Scientist: This site on a histidine triad (HIT) family protein mixes nonpolar side chains with histidines and exposed loop backbone. How can a nanobody cover the greasy parts while satisfying the polar ones?

The target is: MPTTQTCTFCSIAAGEVPAQVVHEWPDAIAIIPPNAVTAGGGHVLVLPRCHVATATEDPTVTGTVAVRAAQLANALGWEHLNMIDNVGADASQTVFHYHRHMVRRRAGDRIQLPWPQEN

The starting nanobody is: ELQLVESGGGLVQAGGSLTVSCAASGFTSSIDVMGWSRQAPGKERELVAAISRGGNTRYADTVKGRFTISRDNAKNTLYLQMNSLKPEDTAMYYCAAVRWLYRGGDVDVDVYWGQGTQVTVSG

Colleague: The structures are computed rather than measured, as is every verdict on whether binding rises, falls or holds. Numbering is sequential along each chain, without an antibody scheme. Each round alters the baseline, the best binder so far.

Scientist: What happens with V98L and G105P in CDR3?

Colleague: They are predicted to impair binding severely. Originally, V98 rests against target P18, and the G105 backbone hydrogen-bonds to target N86. The variant has no reliable pose. Proline may distort the loop, though leucine could also crowd its site.

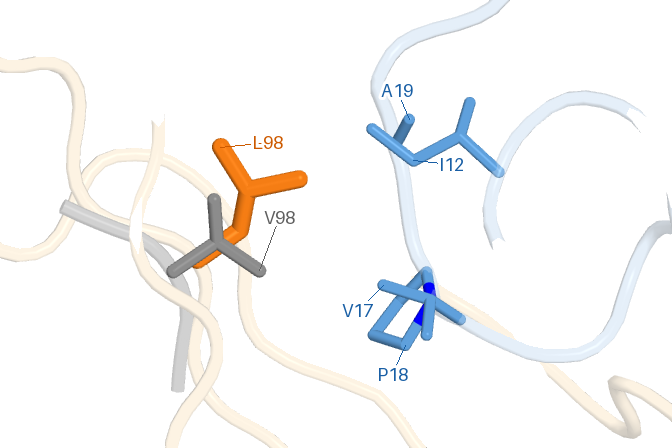
V98L near target V17 and P18, with the old side chain gray, the new one orange and target residues blue. Here and below, any dashes link polar atoms that lie close in one sampled model; a bond that most other predictions lack is treated as absent in the text.

Scientist: And D32G, V33Q, V98W and Y102N?

Colleague: That is a much poorer predicted binder. In the baseline, V33 and V98 cover target P18, while D32 and Y102 meet target P34. Adding polarity and bulk around P18 may spoil the fit, but the variant cannot be placed confidently.

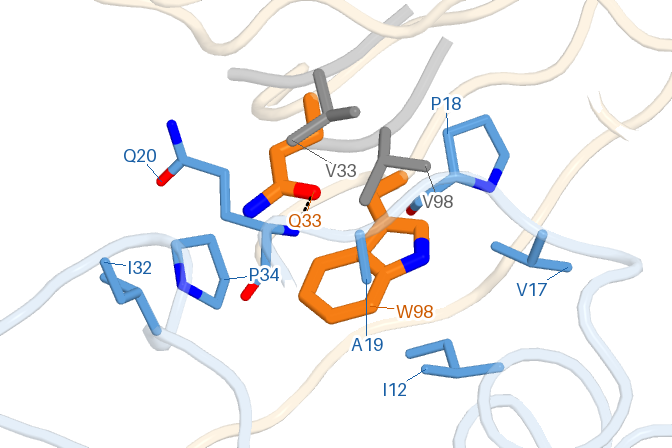
V98W and V33Q near target P18, A19 and P34.

Scientist: What about V33L, D106Y, V107M and D108Q?

Colleague: The calculation strongly disfavors them. Binder D106 hydrogen-bonds to target N86, H99 and H101, a polar cluster suited to a compact carboxylate. Tyrosine probably cannot reproduce that network, although without a dependable pose the other substitutions remain suspects.

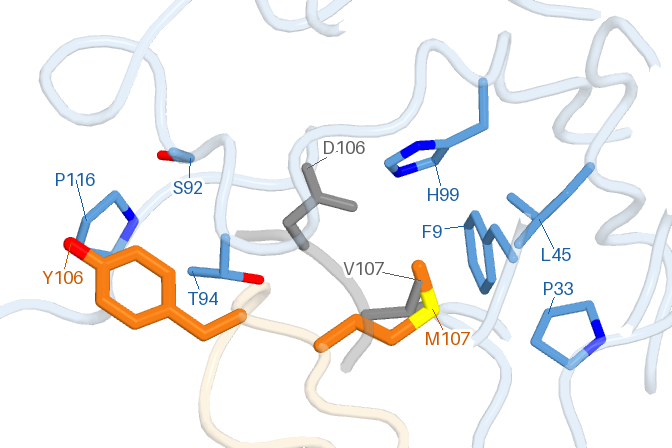
V107M and D106Y near target F9, T94 and H99.

Scientist: How do R53S, Y102I, V107L and V109F fare?

Colleague: They make a far poorer predicted binder. R53 has no steady contact to lose, but V107 lies against target H101, and V109 against target T8 and F9. Larger side chains may not fit there; no trustworthy pose emerges.

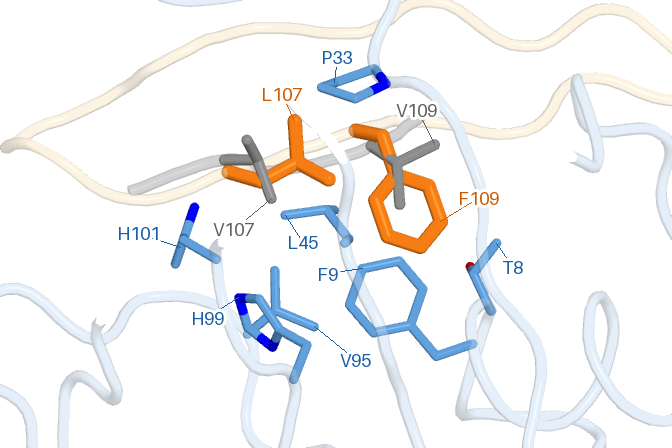
V107L and V109F near target T8, F9 and H101.

Scientist: Suppose the substitutions are A50Y, N56E, V98I and Y102R.

Colleague: Predicted binding is about unchanged, so the starting design remains the baseline. In CDR2, Y50 gains a hydrogen bond to the backbone of target A19, and E56 one to target Q20. I98 still touches target P18, but R102 loses tyrosine's contacts with target P34 and V37. Gains and losses may cancel.

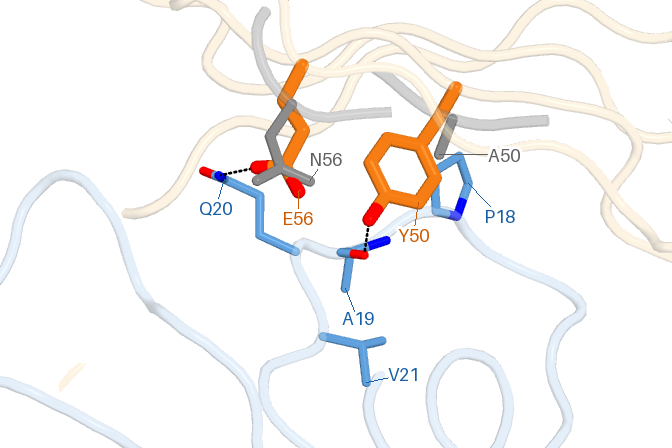
A50Y and N56E near target P18, A19 and Q20.

Scientist: What do Y102V and V111A do?

Colleague: They are predicted to improve binding, and both enter the baseline. V102 keeps contact with target V37 but gives up target P34. A111 trades packing on target T8 and V17 for a backbone hydrogen bond to T8, while binder V98 shifts from target P18 to T8 and I12. Smaller side chains may let CDR3 settle differently, though neither substitution is isolated.

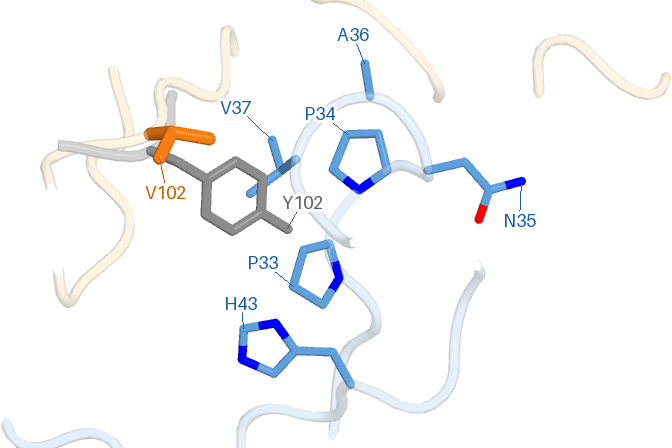
Y102V near target P34, N35 and V37.

Scientist: From there, what about M34I, A96R, D106Q and A111L?

Colleague: The set is heavily disfavored by the calculation. M34 and A96 only graze target P18 beforehand, and no reliable pose follows. Glutamine removes the charge facing the target histidines, while arginine and leucine add bulk; either effect could be responsible.

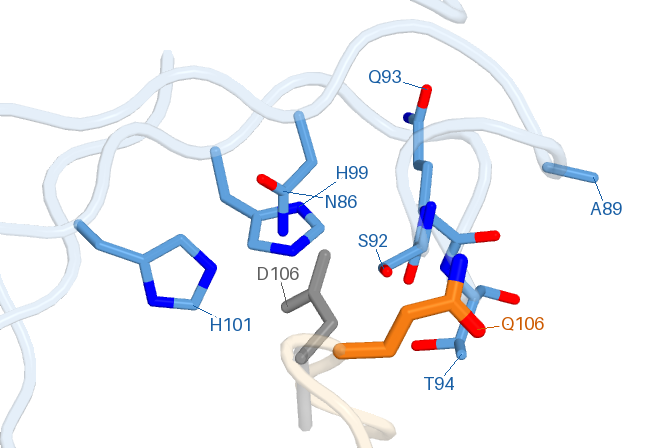
D106Q, laid onto the earlier design's pose, near target N86, H99 and H101.

Scientist: And D32S, R58P and D108S?

Colleague: These are predicted to impair binding greatly. The serines roughly preserve the old contacts, but P58 loses arginine's salt bridge to target E24 and its packing on target V21. Binder V33 also leaves target A19 and Q20. Proline may disturb this flank of the interface.

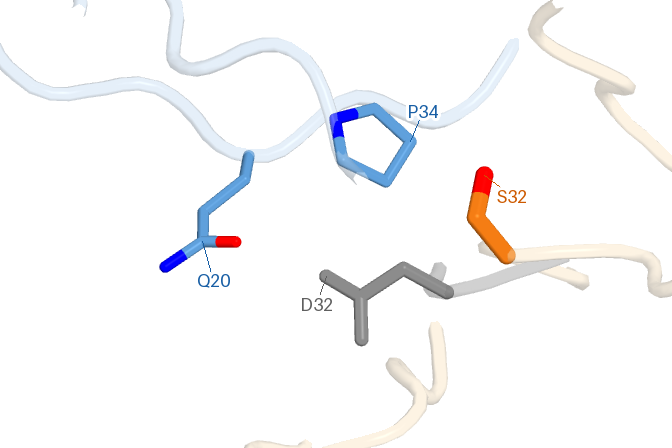
D32S near target Q20 and P34.

Scientist: What comes of V107I with V109F?

Colleague: A much poorer predicted binder results. The V107 backbone hydrogen-bonds to target T94, and V109 nestles against target T8, F9 and V95. Both replacements stay hydrophobic but grow, suggesting limited room, though the variant's placement is uncertain.

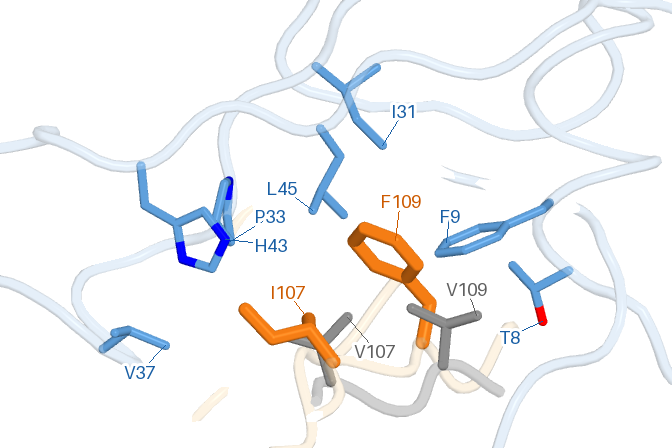
V107I and V109F near target T8, F9 and L45.

Scientist: How about G35M, W100Y, V107H and V109F?

Colleague: They are strongly disfavored by the calculation. Binder W100 spans a nonpolar patch of target F9, I31, P33, P34 and L45. Tyrosine would probably cover less, but there is no convincing pose, and V109F also appears in other disfavored sets.

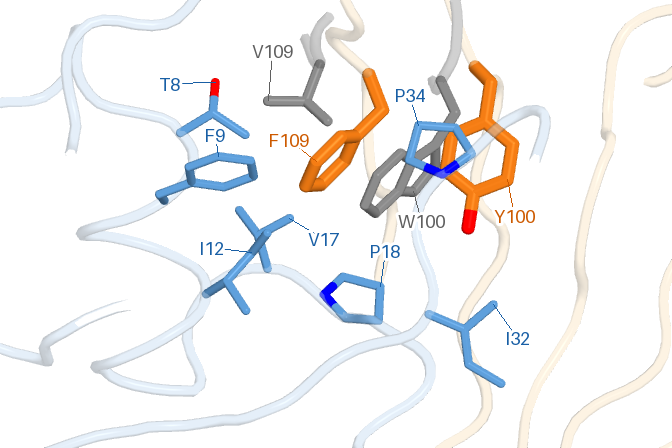
W100Y and V109F near target T8, F9 and P34.

Scientist: What of D32V, G35W and V109T?

Colleague: This variant is a far poorer predicted binder. W35 gains packing on target V17 and P18, yet binder S37 loses its hydrogen bond to target E16, and V33 leaves target A19 and Q20. T109 loses target V95, while V32 keeps target P34. The tryptophan may displace its neighbors.

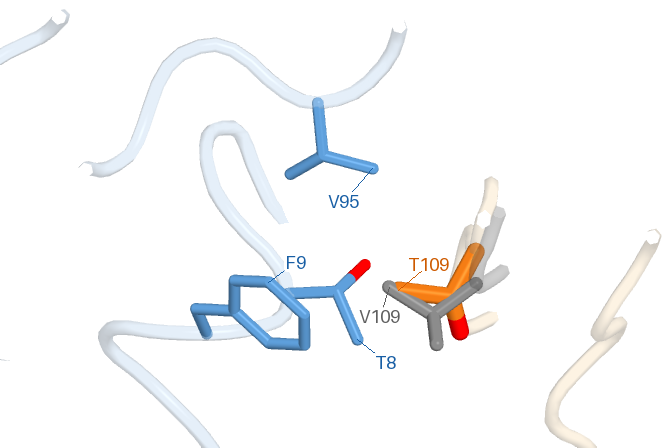
V109T near target T8, F9 and V95.

Scientist: And a round with S52V, R58G and D106T?

Colleague: It is predicted to impair binding sharply. Glycine cannot keep the salt bridge to target E24, and neutral threonine probably serves target N86, H99 and H101 less well than aspartate. With no dependable pose, the cause stays unresolved.

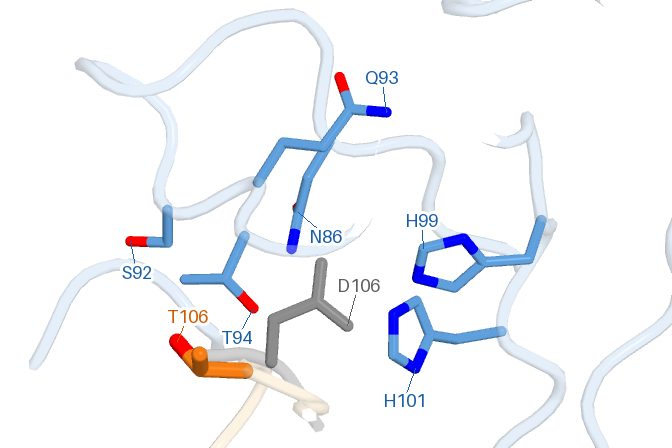
D106T near target N86, H99 and H101.

Scientist: What follows from R58Y, D108P, V109I and A111V?

Colleague: The calculation disfavors them by a wide margin. Baseline V109 and A111 both meet target T8. Enlarging them while placing proline at 108 may misalign this stretch, and the charge at 58 goes too. The variant cannot be positioned reliably.

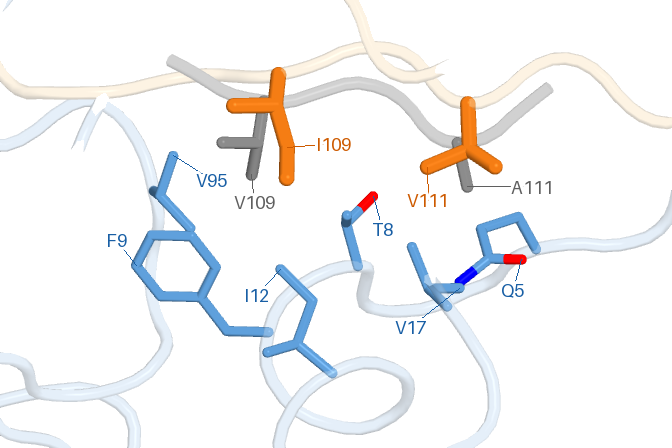
V109I and A111V near target T8, F9 and V17.

Scientist: How do S30V and A111T compare?

Colleague: They give a much poorer predicted binder. Position 30 has no steady contact either way. T111 touches target V17 but loses the backbone hydrogen bond to target T8, and binder V98 returns to target P18. This reverses the earlier rearrangement, suggesting that branched threonine acts like the original valine.

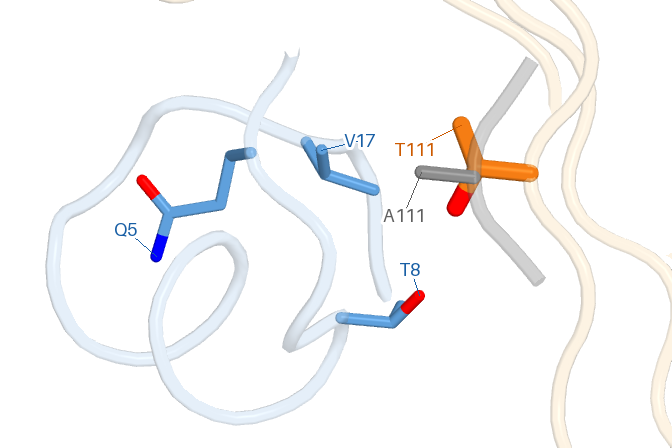
A111T near target Q5, T8 and V17.

Scientist: What about V33F, R103V and V109P?

Colleague: The calculation favors them, and all three join the baseline. In CDR1, F33 retains target P18, A19 and Q20 and also reaches P34. V103 touches target T94, as arginine does. P109 leaves target V95 but keeps T8 and F9, adding a backbone hydrogen bond to T8. Wider aromatic coverage and a stiffer loop may outweigh the loss of binder R58's salt bridge.

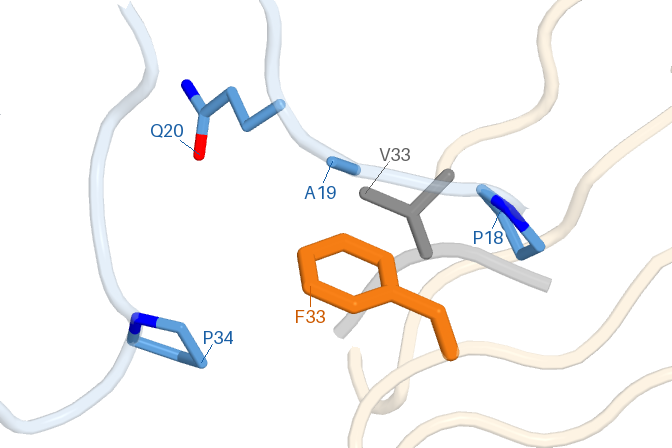
V33F near target P18, A19, Q20 and P34.

Scientist: And D32W, V107I and A111Y?

Colleague: Together they are predicted to impair binding severely. The old residues meet target P34, T94 and T8, respectively. Every replacement is larger, so crowding is plausible, but no reliable pose confirms it.

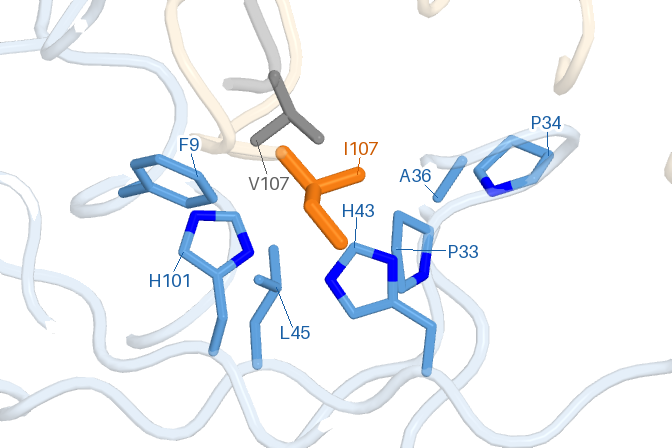
V107I, laid onto the earlier design's pose, near target F9, L45 and H101.

Scientist: What happens with G54D, L101R, V102Y and D108E?

Colleague: That is a better predicted binder and becomes the baseline. Restored Y102 keeps valine's current contact with target N35 and adds V37. E108 lies against target V95, like aspartate, while positions 54 and 101 make no steady contact. Tyrosine's reach may help, but the contacts explain little else.

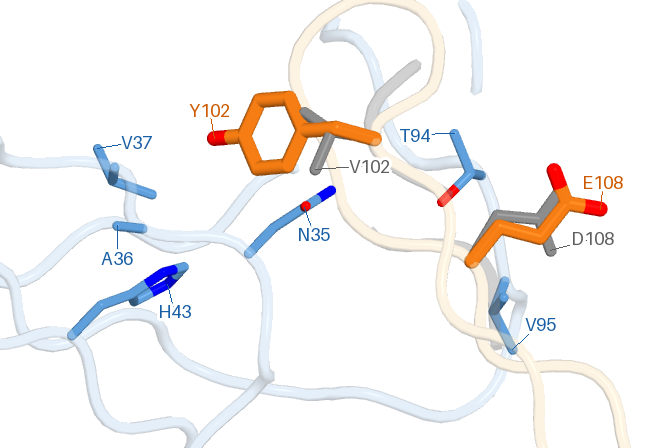
V102Y and D108E near target N35, V37 and V95.

Scientist: Which design is best overall?

Colleague: That latest baseline, a far better predicted binder than the start, with a confidently modelled interface. It carries V33F, G54D, L101R, R103V, D108E, V109P and V111A.

Its sequence is: ELQLVESGGGLVQAGGSLTVSCAASGFTSSIDFMGWSRQAPGKERELVAAISRDGNTRYADTVKGRFTISRDNAKNTLYLQMNSLKPEDTAMYYCAAVRWRYVGGDVEPDAYWGQGTQVTVSG

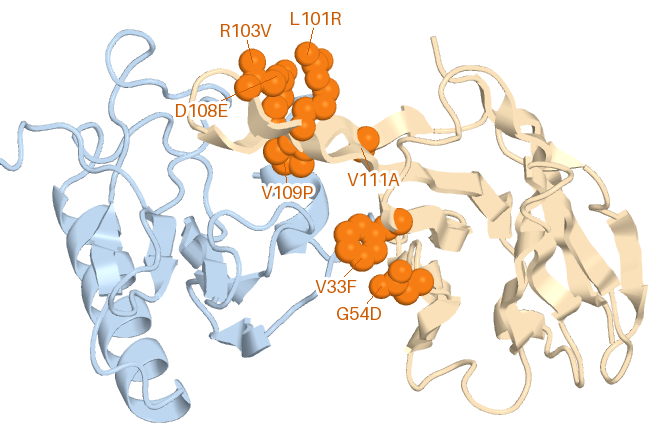
The final complex, with the target pale blue, the binder pale orange and side chains that differ from the start as orange spheres.

Scientist: So what does this target want from a binder?

Colleague: The predictions favor aromatic cover for its nonpolar surfaces: F33 across target P18 and P34, W100 over the patch around target F9, and Y102 by target V37, where valine is also tolerated. They favor keeping D106's carboxylate against target N86, H99 and H101.

Elsewhere they favor compact side chains where the binder backbone makes hydrogen bonds: G104 to target S92, V107 to target T94, and P109 and A111 to target T8. Binder V98 and D32 add packing on target P18 and P34, while framework S37 and L47 hold the backbone of target E16 and G15.

They argue against replacing D106, enlarging 107 or 111, or putting phenylalanine at 109. Because substitutions always come in groups here, each preference for a single position remains an inference.